A protein surface that mixes hydrocarbon side chains with amides and arginines poses a problem of chemical matching. A binder gains by burying nonpolar groups, yet each polar group it covers gives up water and needs a partner in return. Type II secretion system protein H, from Gammaproteobacteria, presents such a surface, formed by helix and neighbouring strands. Here a two-helix minibinder of 67 residues is altered by scripted swaps, each candidate being made from the best design so far, the incumbent. All structures and binding changes come from a computational model of the interface, and none is measured.

The target sequence, possibly a single domain of the protein, is: MAVLAIAGVLAATAAPAMQNIVYEQRLTAYVNELFGDLQLARSEAIKRVVQVTLCKSSDGAACSTTSNWQSGWIVFVDTDGDETADSGETIIKVRQALESGVTLRYGSSYDYVYYKSDGTAWPNATFTFCDTRGASYARAIIVSNTGRARTSSEASDGGALSCS

The starting binder is: FLEEMKKFLEPLIELVKRNMEQLQQNIDMLDDEEIKEAFREQIQKSQKTLNQLQAFLAAVEAAIAHQ

This is the structural model for those sequences.
């Protein structure tokens, strides 16, 4: 009786904490992945003296105007600066869809973000990662026009992040 | 019960270790020191999480041994 009661209490208290750690590690991995891709794009734009663009992509080959960022993205050398991955343009990275239940929004009407050869970025906005735990666990990457990116648990104005 | 917790914890610990290895690989390939330092800070945070998970697994293993 006492052993079963103690085991039941441990299961009831430990399981939610461990599930939260799994969710947090998953979001952390995705945040670091996108953060690294943004900084790789900036570094490559400076090094190659050319625009480097990140865009939504569900097929790993072309930019999408209809998919979401959680369906995947590519990083490519945007030789003619048209924010589309044309034939003959080098794709530096392909990222697959995030796991089900994770969303990723960029707070811009554009399907892309790019870095110019001077290291500046456009458009400036906030990437917001959410999972099934909702807005209180959301993570953000805030991209400024200077090309700097930072991670945050708050919106750029210090307010709460939103998952909608 | 305790065995099920162990079965859950072991893969989670390996996931954290693999994520830390991936971060280190990214550091080794980047030139920008600000970016590298951001990844190093994330590795330190993940190390703290790993330490907590390993301590919890050790406690579960000790409890199993004393059943």
């Amino acid at each position: 009786m006492a052993v079963l009661a103690i085991a039941g209490v441990l299961a009831a208290t430990a399981a939610p904490a461990m599930q939260n750690i799994v969710y947090e590690q998953r979001l952390t991995a995705y945040v670091n992945e996108l953060f690294g891709d943004l900084q790789l794009a900036r570094s490559e734009a400076i090094k190659r003296v050319v625009q480097v663009t990140l865009c939504k992509s569900s097929d790993g080959a072309a930019c999408s105007t209809t998919s979401n960022w959680q369906s995947g993205w590519i990083v490519f050398v945007d030789t003619d600066g048209d924010e589309t991955a044309d034939s003959g343009e080098t794709i530096i990275k392909v990222r697959q869809a995030l796991e089900s239940g994770v969303t990723l929004r960029y707070g811009s009407s554009y399907d892309y973000v790019y870095y110019k050869s001077d290291g500046t970025a456009w458009p400036n906005a906030t990437f917001t990662f959410c999972d099934t735990r909702g807005a209180s666990y959301a993570r953000a990457i805030i991209v400024s026009n200077t090309g700097r990116a930072r991670t945050s648990s708050e919106a750029s104005d210090g307010g709460a992040l939103s998952c909608s | 019960f305790l065995e099920e917790m162990k079965k859950f914890l072991e893969p989670l610990i390996e996931l954290v270790k693999r994520n830390m290895e991936q971060l280190q690989q990214n550091i080794d390939m980047l030139d920008d020191e600000e970016i590298k330092e951001a990844f190093r800070e994330q590795i330190q945070k993940s190390q703290k999480t790993l330490n907590q998970l390993q301590a919890f697994l050790a406690a579960v293993e000790a409890a199993i041994a004393h059943q």

At the outset, the binder's F1, F8, L9, L12 and F56 cover a nonpolar stretch of the target running from A11 to V22. Further along, the binder meets target Q25, N32, F35 and Q39, and forms a salt bridge to R148.

The first candidate, V16H/E34Y, is predicted to underperform the starting design, which stays. Before the swaps, V16 in the binder's first helix rests against target Q25, and E34 in its second helix pairs with target R148. The variant cannot be placed reliably, so its contacts are unknown. Crowding by histidine and loss of the charge pair are both possible causes.

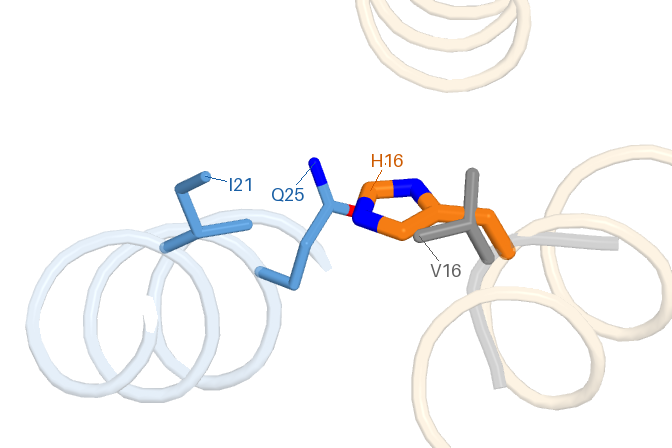
V16H near target I21 and Q25, with the variant laid onto the earlier pose; close-ups show the old side chain in gray, the new one in orange and target residues in blue. Only one of the repeated predictions is pictured each time, with dashes for its possible hydrogen bonds; the text goes by what most predictions agree on, which may be fewer bonds.

In the F39Y variant, predicted recognition of the target is essentially intact. The phenylalanine, in the binder's second helix, lies against target F35 and G36, and tyrosine preserves its ring. The variant's pose is uncertain, however, so this tie says little about the added hydroxyl, and the incumbent is retained.

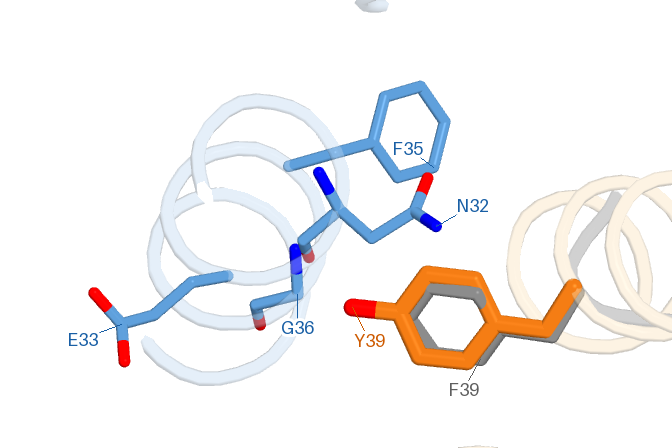
F39Y, laid onto the earlier pose, near target N32, F35 and G36.

The I35V/S46D mutant is expected to bind more avidly than the incumbent, and replaces it. Both swaps lie in the second helix. Isoleucine contacted target Q39, whereas the smaller valine meets target F35 and R150, which suggests that the helix sits differently. Serine had no stable partner, but aspartate hydrogen-bonds to target Q25, whose amide is a natural donor to a carboxylate. Either change could supply the gain.

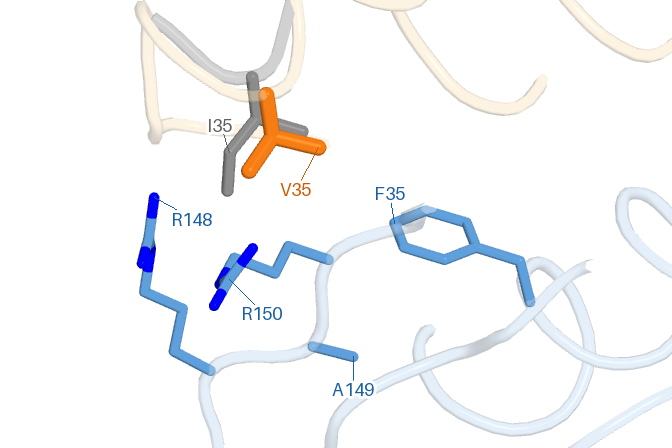
I35V beside target F35, R148 and R150, with the old binder laid onto the new pose.

A38P/F39N leaves the binder stronger in the prediction, and both swaps are carried forward. Alanine made no lasting contact, while proline sets its ring against T151 in a target strand. Next door, phenylalanine had come to lie on target F35 and T151, and asparagine only grazes T151. The binder's V35 also loses target F35. Since more contact seems lost than gained, the contacts do not readily explain the improvement.

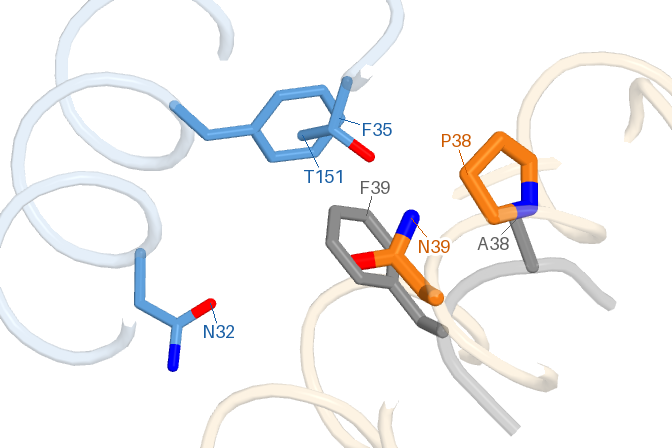
A38P and F39N with target N32, F35 and T151.

The N26F variant is built from this incumbent, and toward the target it is predicted to be much the stronger binder. Asparagine, late in the first helix, hydrogen-bonded to target N32 and touched F35. Phenylalanine gives up that bond but spreads across target N32, F35 and G36, while the binder's V35 regains target F35. Glycine leaves room on a helix surface, and an aromatic ring probably fills it well. The gain belongs to this swap alone, and it is kept.

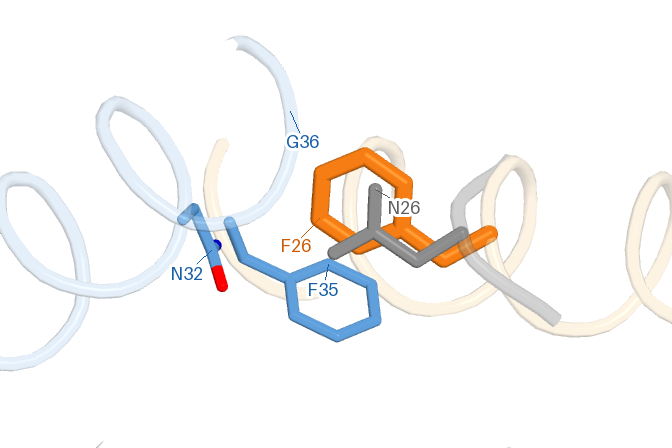
N26F against target N32, F35 and G36.

Set against the new incumbent, Q42L is predicted to underperform and is dropped. Glutamine in the binder's second helix hydrogen-bonds to target R139. Leucine, similar in size but unable to accept a hydrogen bond, merely brushes target T28 and R139. A new bond from the binder's Q22 to target N32 evidently does not compensate.

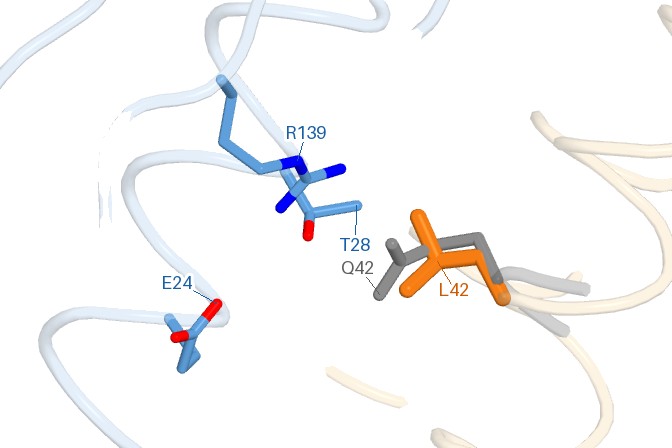
Q42L near target E24, T28 and R139.

In the V16H/D32Q variant, predicted recognition is far poorer, and the incumbent stands. The binder's V16 contacts target Q25, and D32, in the loop between its helices, forms a salt bridge with target R148. No dependable pose emerges for the variant. Histidine at position 16 has now accompanied two losses, but each time an acidic partner of R148 was also removed, so the causes remain entangled.

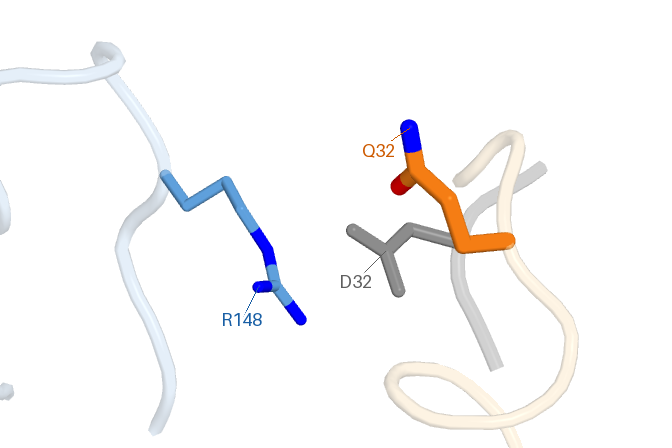
D32Q, laid onto the earlier pose, beside target R148.

The D46T/A59V mutant is expected to bind far less avidly than the incumbent and is discarded. Threonine, shorter and uncharged, scarcely reaches target Q25, to which aspartate was hydrogen-bonded. Near the end of the second helix, valine finds target L10 where alanine had no steady partner. Elsewhere, the binder's E34 loses target R148 and its V35 loses target F35. Either swap might be displacing the helix.

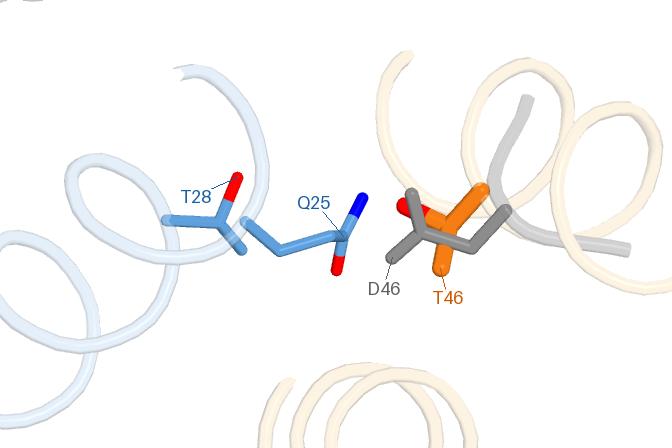
D46T near target Q25 and T28.

N19Y/M29Q leaves a much weaker predicted binder, and neither swap is retained. N19, in the first helix, hydrogen-bonds to both the side chain and backbone of target Q25, nestles against T28 and A29, and bonds through backbone to N32. The binder's M29 lies on target Q39. The variant has no trustworthy pose. A tyrosine would plausibly struggle in so close a polar fit, though the loss of methionine may also matter.

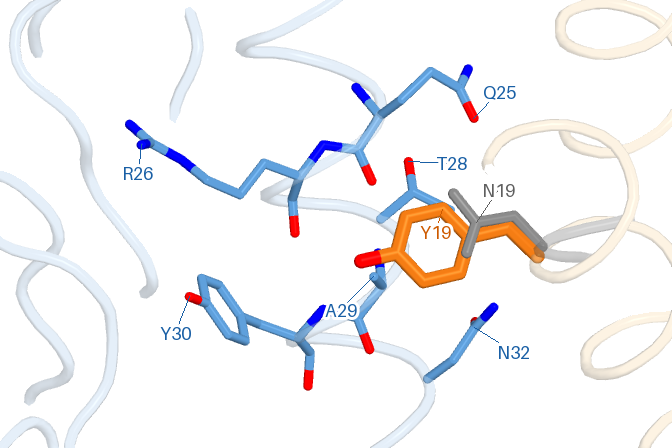
N19Y, laid onto the earlier pose, among target Q25, T28, A29 and N32.

Built from the same incumbent, F1S/E34F is computed to be the stronger binder and takes its place. At the binder's N-terminus, serine abandons the contact that phenylalanine made with target A11. At position 34, phenylalanine trades the salt bridge for packing against target R148 and R150, with a backbone hydrogen bond to R150. The binder's P38 now reaches R150 too. Arginine offers a long, partly nonpolar surface that can suit a ring. Still, neither swap is isolated, and tyrosine here was part of an earlier loss.

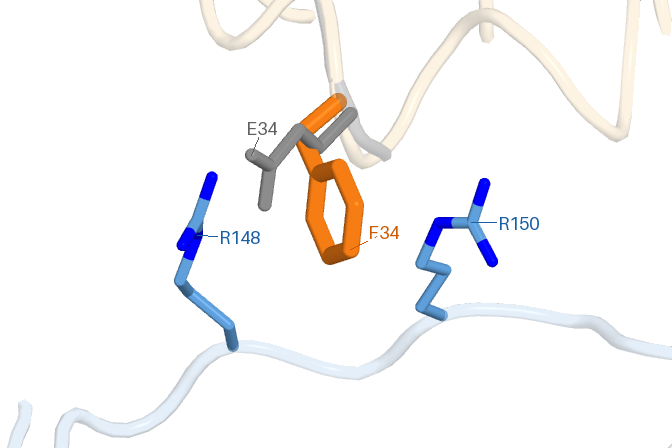
E34F with target R148 and R150.

Against this incumbent, L2F/A59S is predicted to perform about equally and is not adopted. Binder position 2 has no persistent target contact as either leucine or phenylalanine. Serine at position 59 forfeits only the faint touch of alanine on target L10. Both positions appear peripheral.

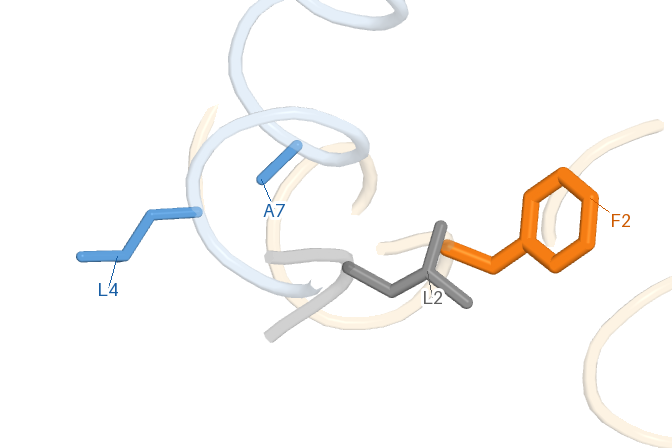
L2F near target L4 and A7.

In the F8V/Q22S variant, modelled recognition is far poorer, so the incumbent remains. F8, in the binder's first helix, spans target M18 and V22, but valine reaches only M18. Serine keeps the contact that glutamine made with target N32, while the binder's V35 loses touch with target R148. Uncovering nonpolar surface is a likely cost, although both side chains shrink at once.

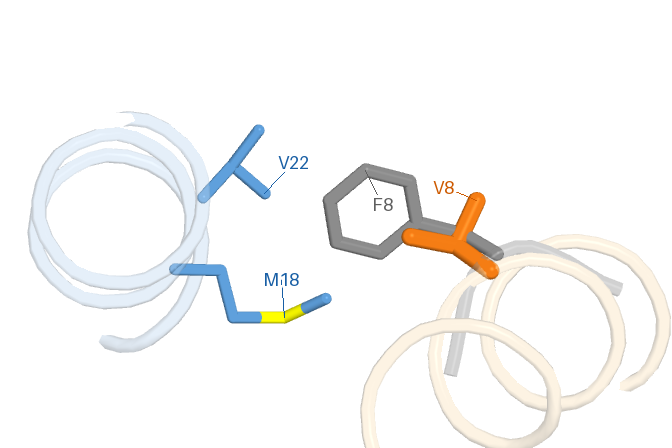
F8V beside target M18 and V22.

The F26Y/N39Q mutant is expected to bind much less avidly and is set aside. Tyrosine covers target N32, F35 and G36 just as phenylalanine did. Glutamine retains the hydrogen bond that asparagine now makes to target T151, and adds packing against F35 and T151. The losses lie elsewhere: the binder's Q22 leaves target N32, F34 loses its backbone bond to target R150, and P38 slips off that arginine. The slightly larger side chains may be prying the surfaces apart.

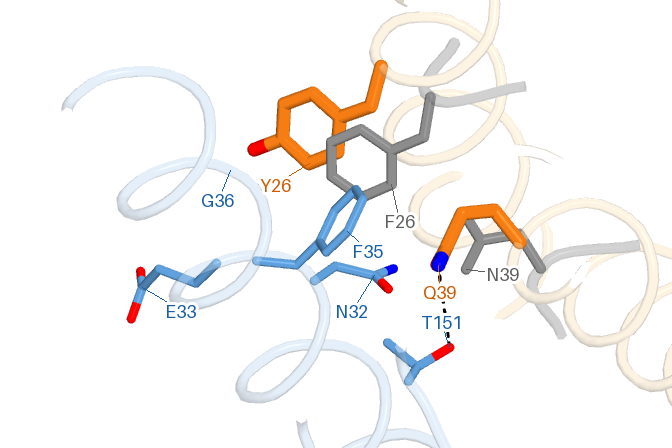
F26Y and N39Q with target N32, F35, G36 and T151.

L9V leaves an equally good binder in the prediction, and the incumbent keeps its leucine. Either side chain in this first-helix position contacts target M18. A flexible methionine can presumably accommodate branched hydrocarbons of both lengths.

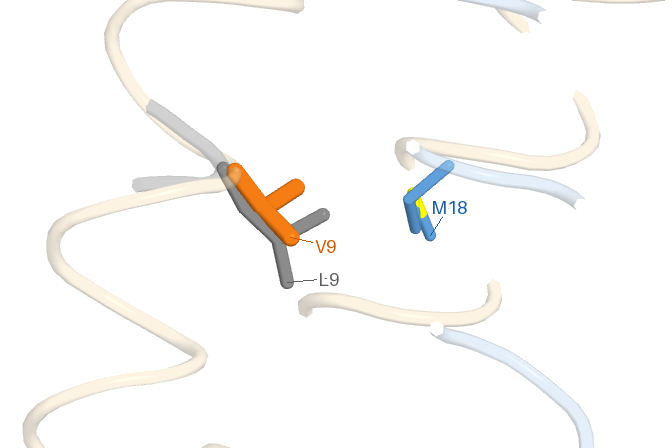
L9V against target M18.

The P38D/A62W variant, made from the incumbent, is predicted to be much the weaker binder and is rejected. Proline sat against target R150 and T151, whereas aspartate hardly meets T151 and forms no salt bridge with the arginine. The binder's F34 loses its hold on target R150, V35 shifts from R148 to R150, and D32 settles against R148. Binder position 62 has no steady target contact before or after, which points to the proline swap without proving it responsible.

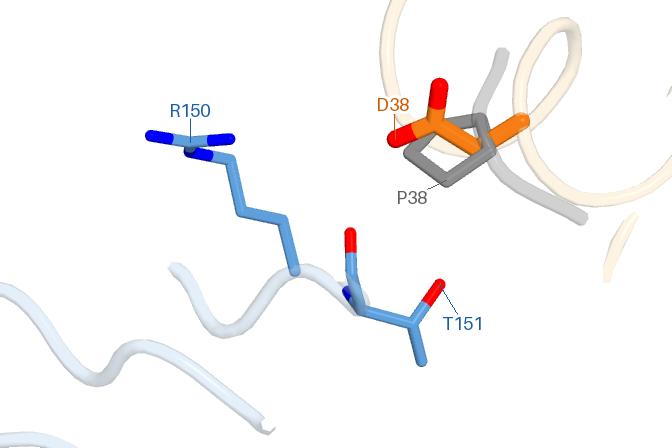
P38D near target R150 and T151.

F26N/Q42D is predicted to underperform the incumbent by a wide margin and is not kept. It removes the ring covering target N32, F35 and G36, and shortens the side chain bonded to target R139. The variant cannot be positioned with confidence. Reversing an earlier large gain could account for the result, so the effect of aspartate is unresolved.

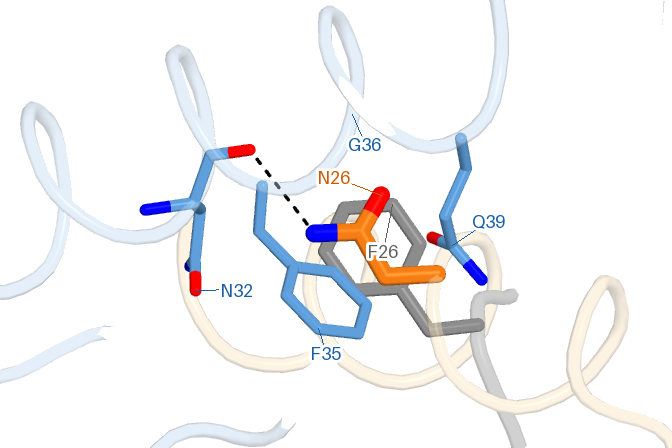
F26N, laid onto the earlier pose, near target N32, F35, G36 and Q39.

In the L15M variant, predicted recognition is intact, and the incumbent is unchanged. Leucine and methionine both lean from the first helix onto target Q25. Their similar size and nonpolar character seem sufficient for this contact.

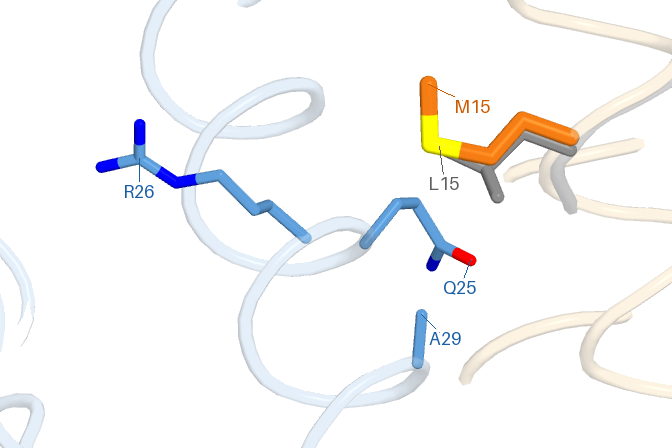
L15M near target Q25, R26 and A29.

The Q42Y/F56H mutant is expected to bind less avidly than the incumbent, which is retained. Tyrosine preserves the hydrogen bond to target R139, lies along that arginine and adds a bond to target E24. Histidine, in the second helix, still meets target M18 but offers it a more polar ring than phenylalanine did. The binder's N19 loses its backbone bond to target N32, and V35 leaves target R148. Either bulk at position 42 or polarity at 56 might outweigh the new contacts.

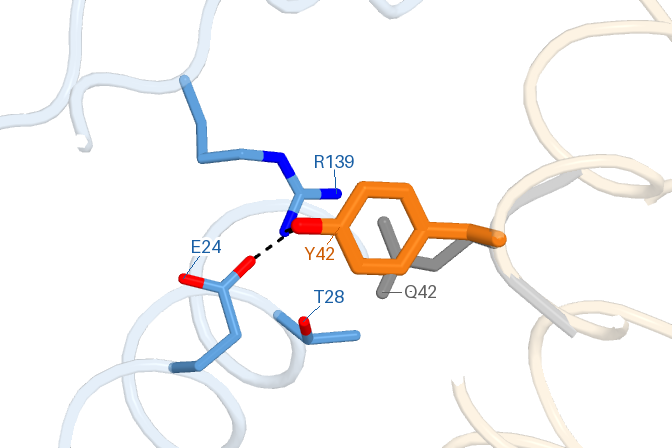
Q42Y with target E24, T28 and R139.

The best design overall carries F1S/N26F/E34F/I35V/A38P/F39N/S46D. It is predicted to bind far better than the start, with a confidently modelled interface.

Its sequence is: SLEEMKKFLEPLIELVKRNMEQLQQFIDMLDDEFVKEPNREQIQKDQKTLNQLQAFLAAVEAAIAHQ

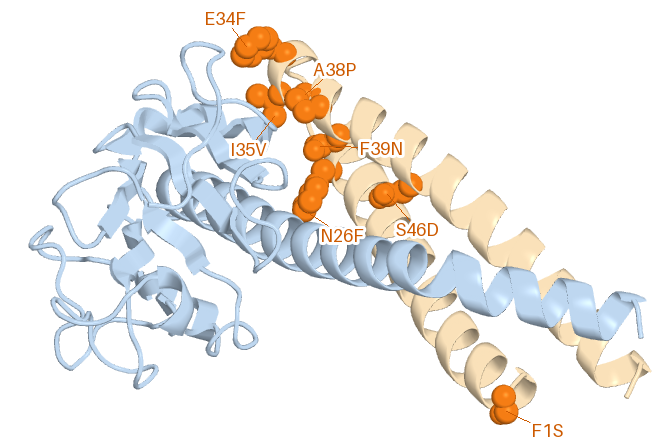
The final complex, with the target in pale blue, the binder in pale orange and side chains that differ from the start as orange spheres.

The predictions favor a binder that is nonpolar at both ends of the site and selectively polar between them. Target M18, I21 and V22 are covered by the binder's F8, L9, L12, L53 and F56, with some latitude in size at position 9. The clearest preference is for phenylalanine at binder position 26, over target N32, F35 and G36. In the middle, the favored arrangement has the binder's N19 and D46 hydrogen-bonding to target Q25, nonpolar residues at 15 and 16 flanking it, and Q42 bonding to target R139. On the strands, the binder's D32 supplies a charge for target R148, F34, V35 and P38 provide packing across R148, R150 and T151, and N39 bonds to T151.

The predictions disfavor leucine at binder position 42. Less certainly, because the swaps came in pairs, they argue against shrinking F8, enlarging N19 or the F26 and N39 pair, replacing P38 or D46, and placing histidine at 16 or 56. The swaps tried near the binder's termini show no benefit of their own, and an added contact is no assurance of better predicted binding when neighbouring ones are lost.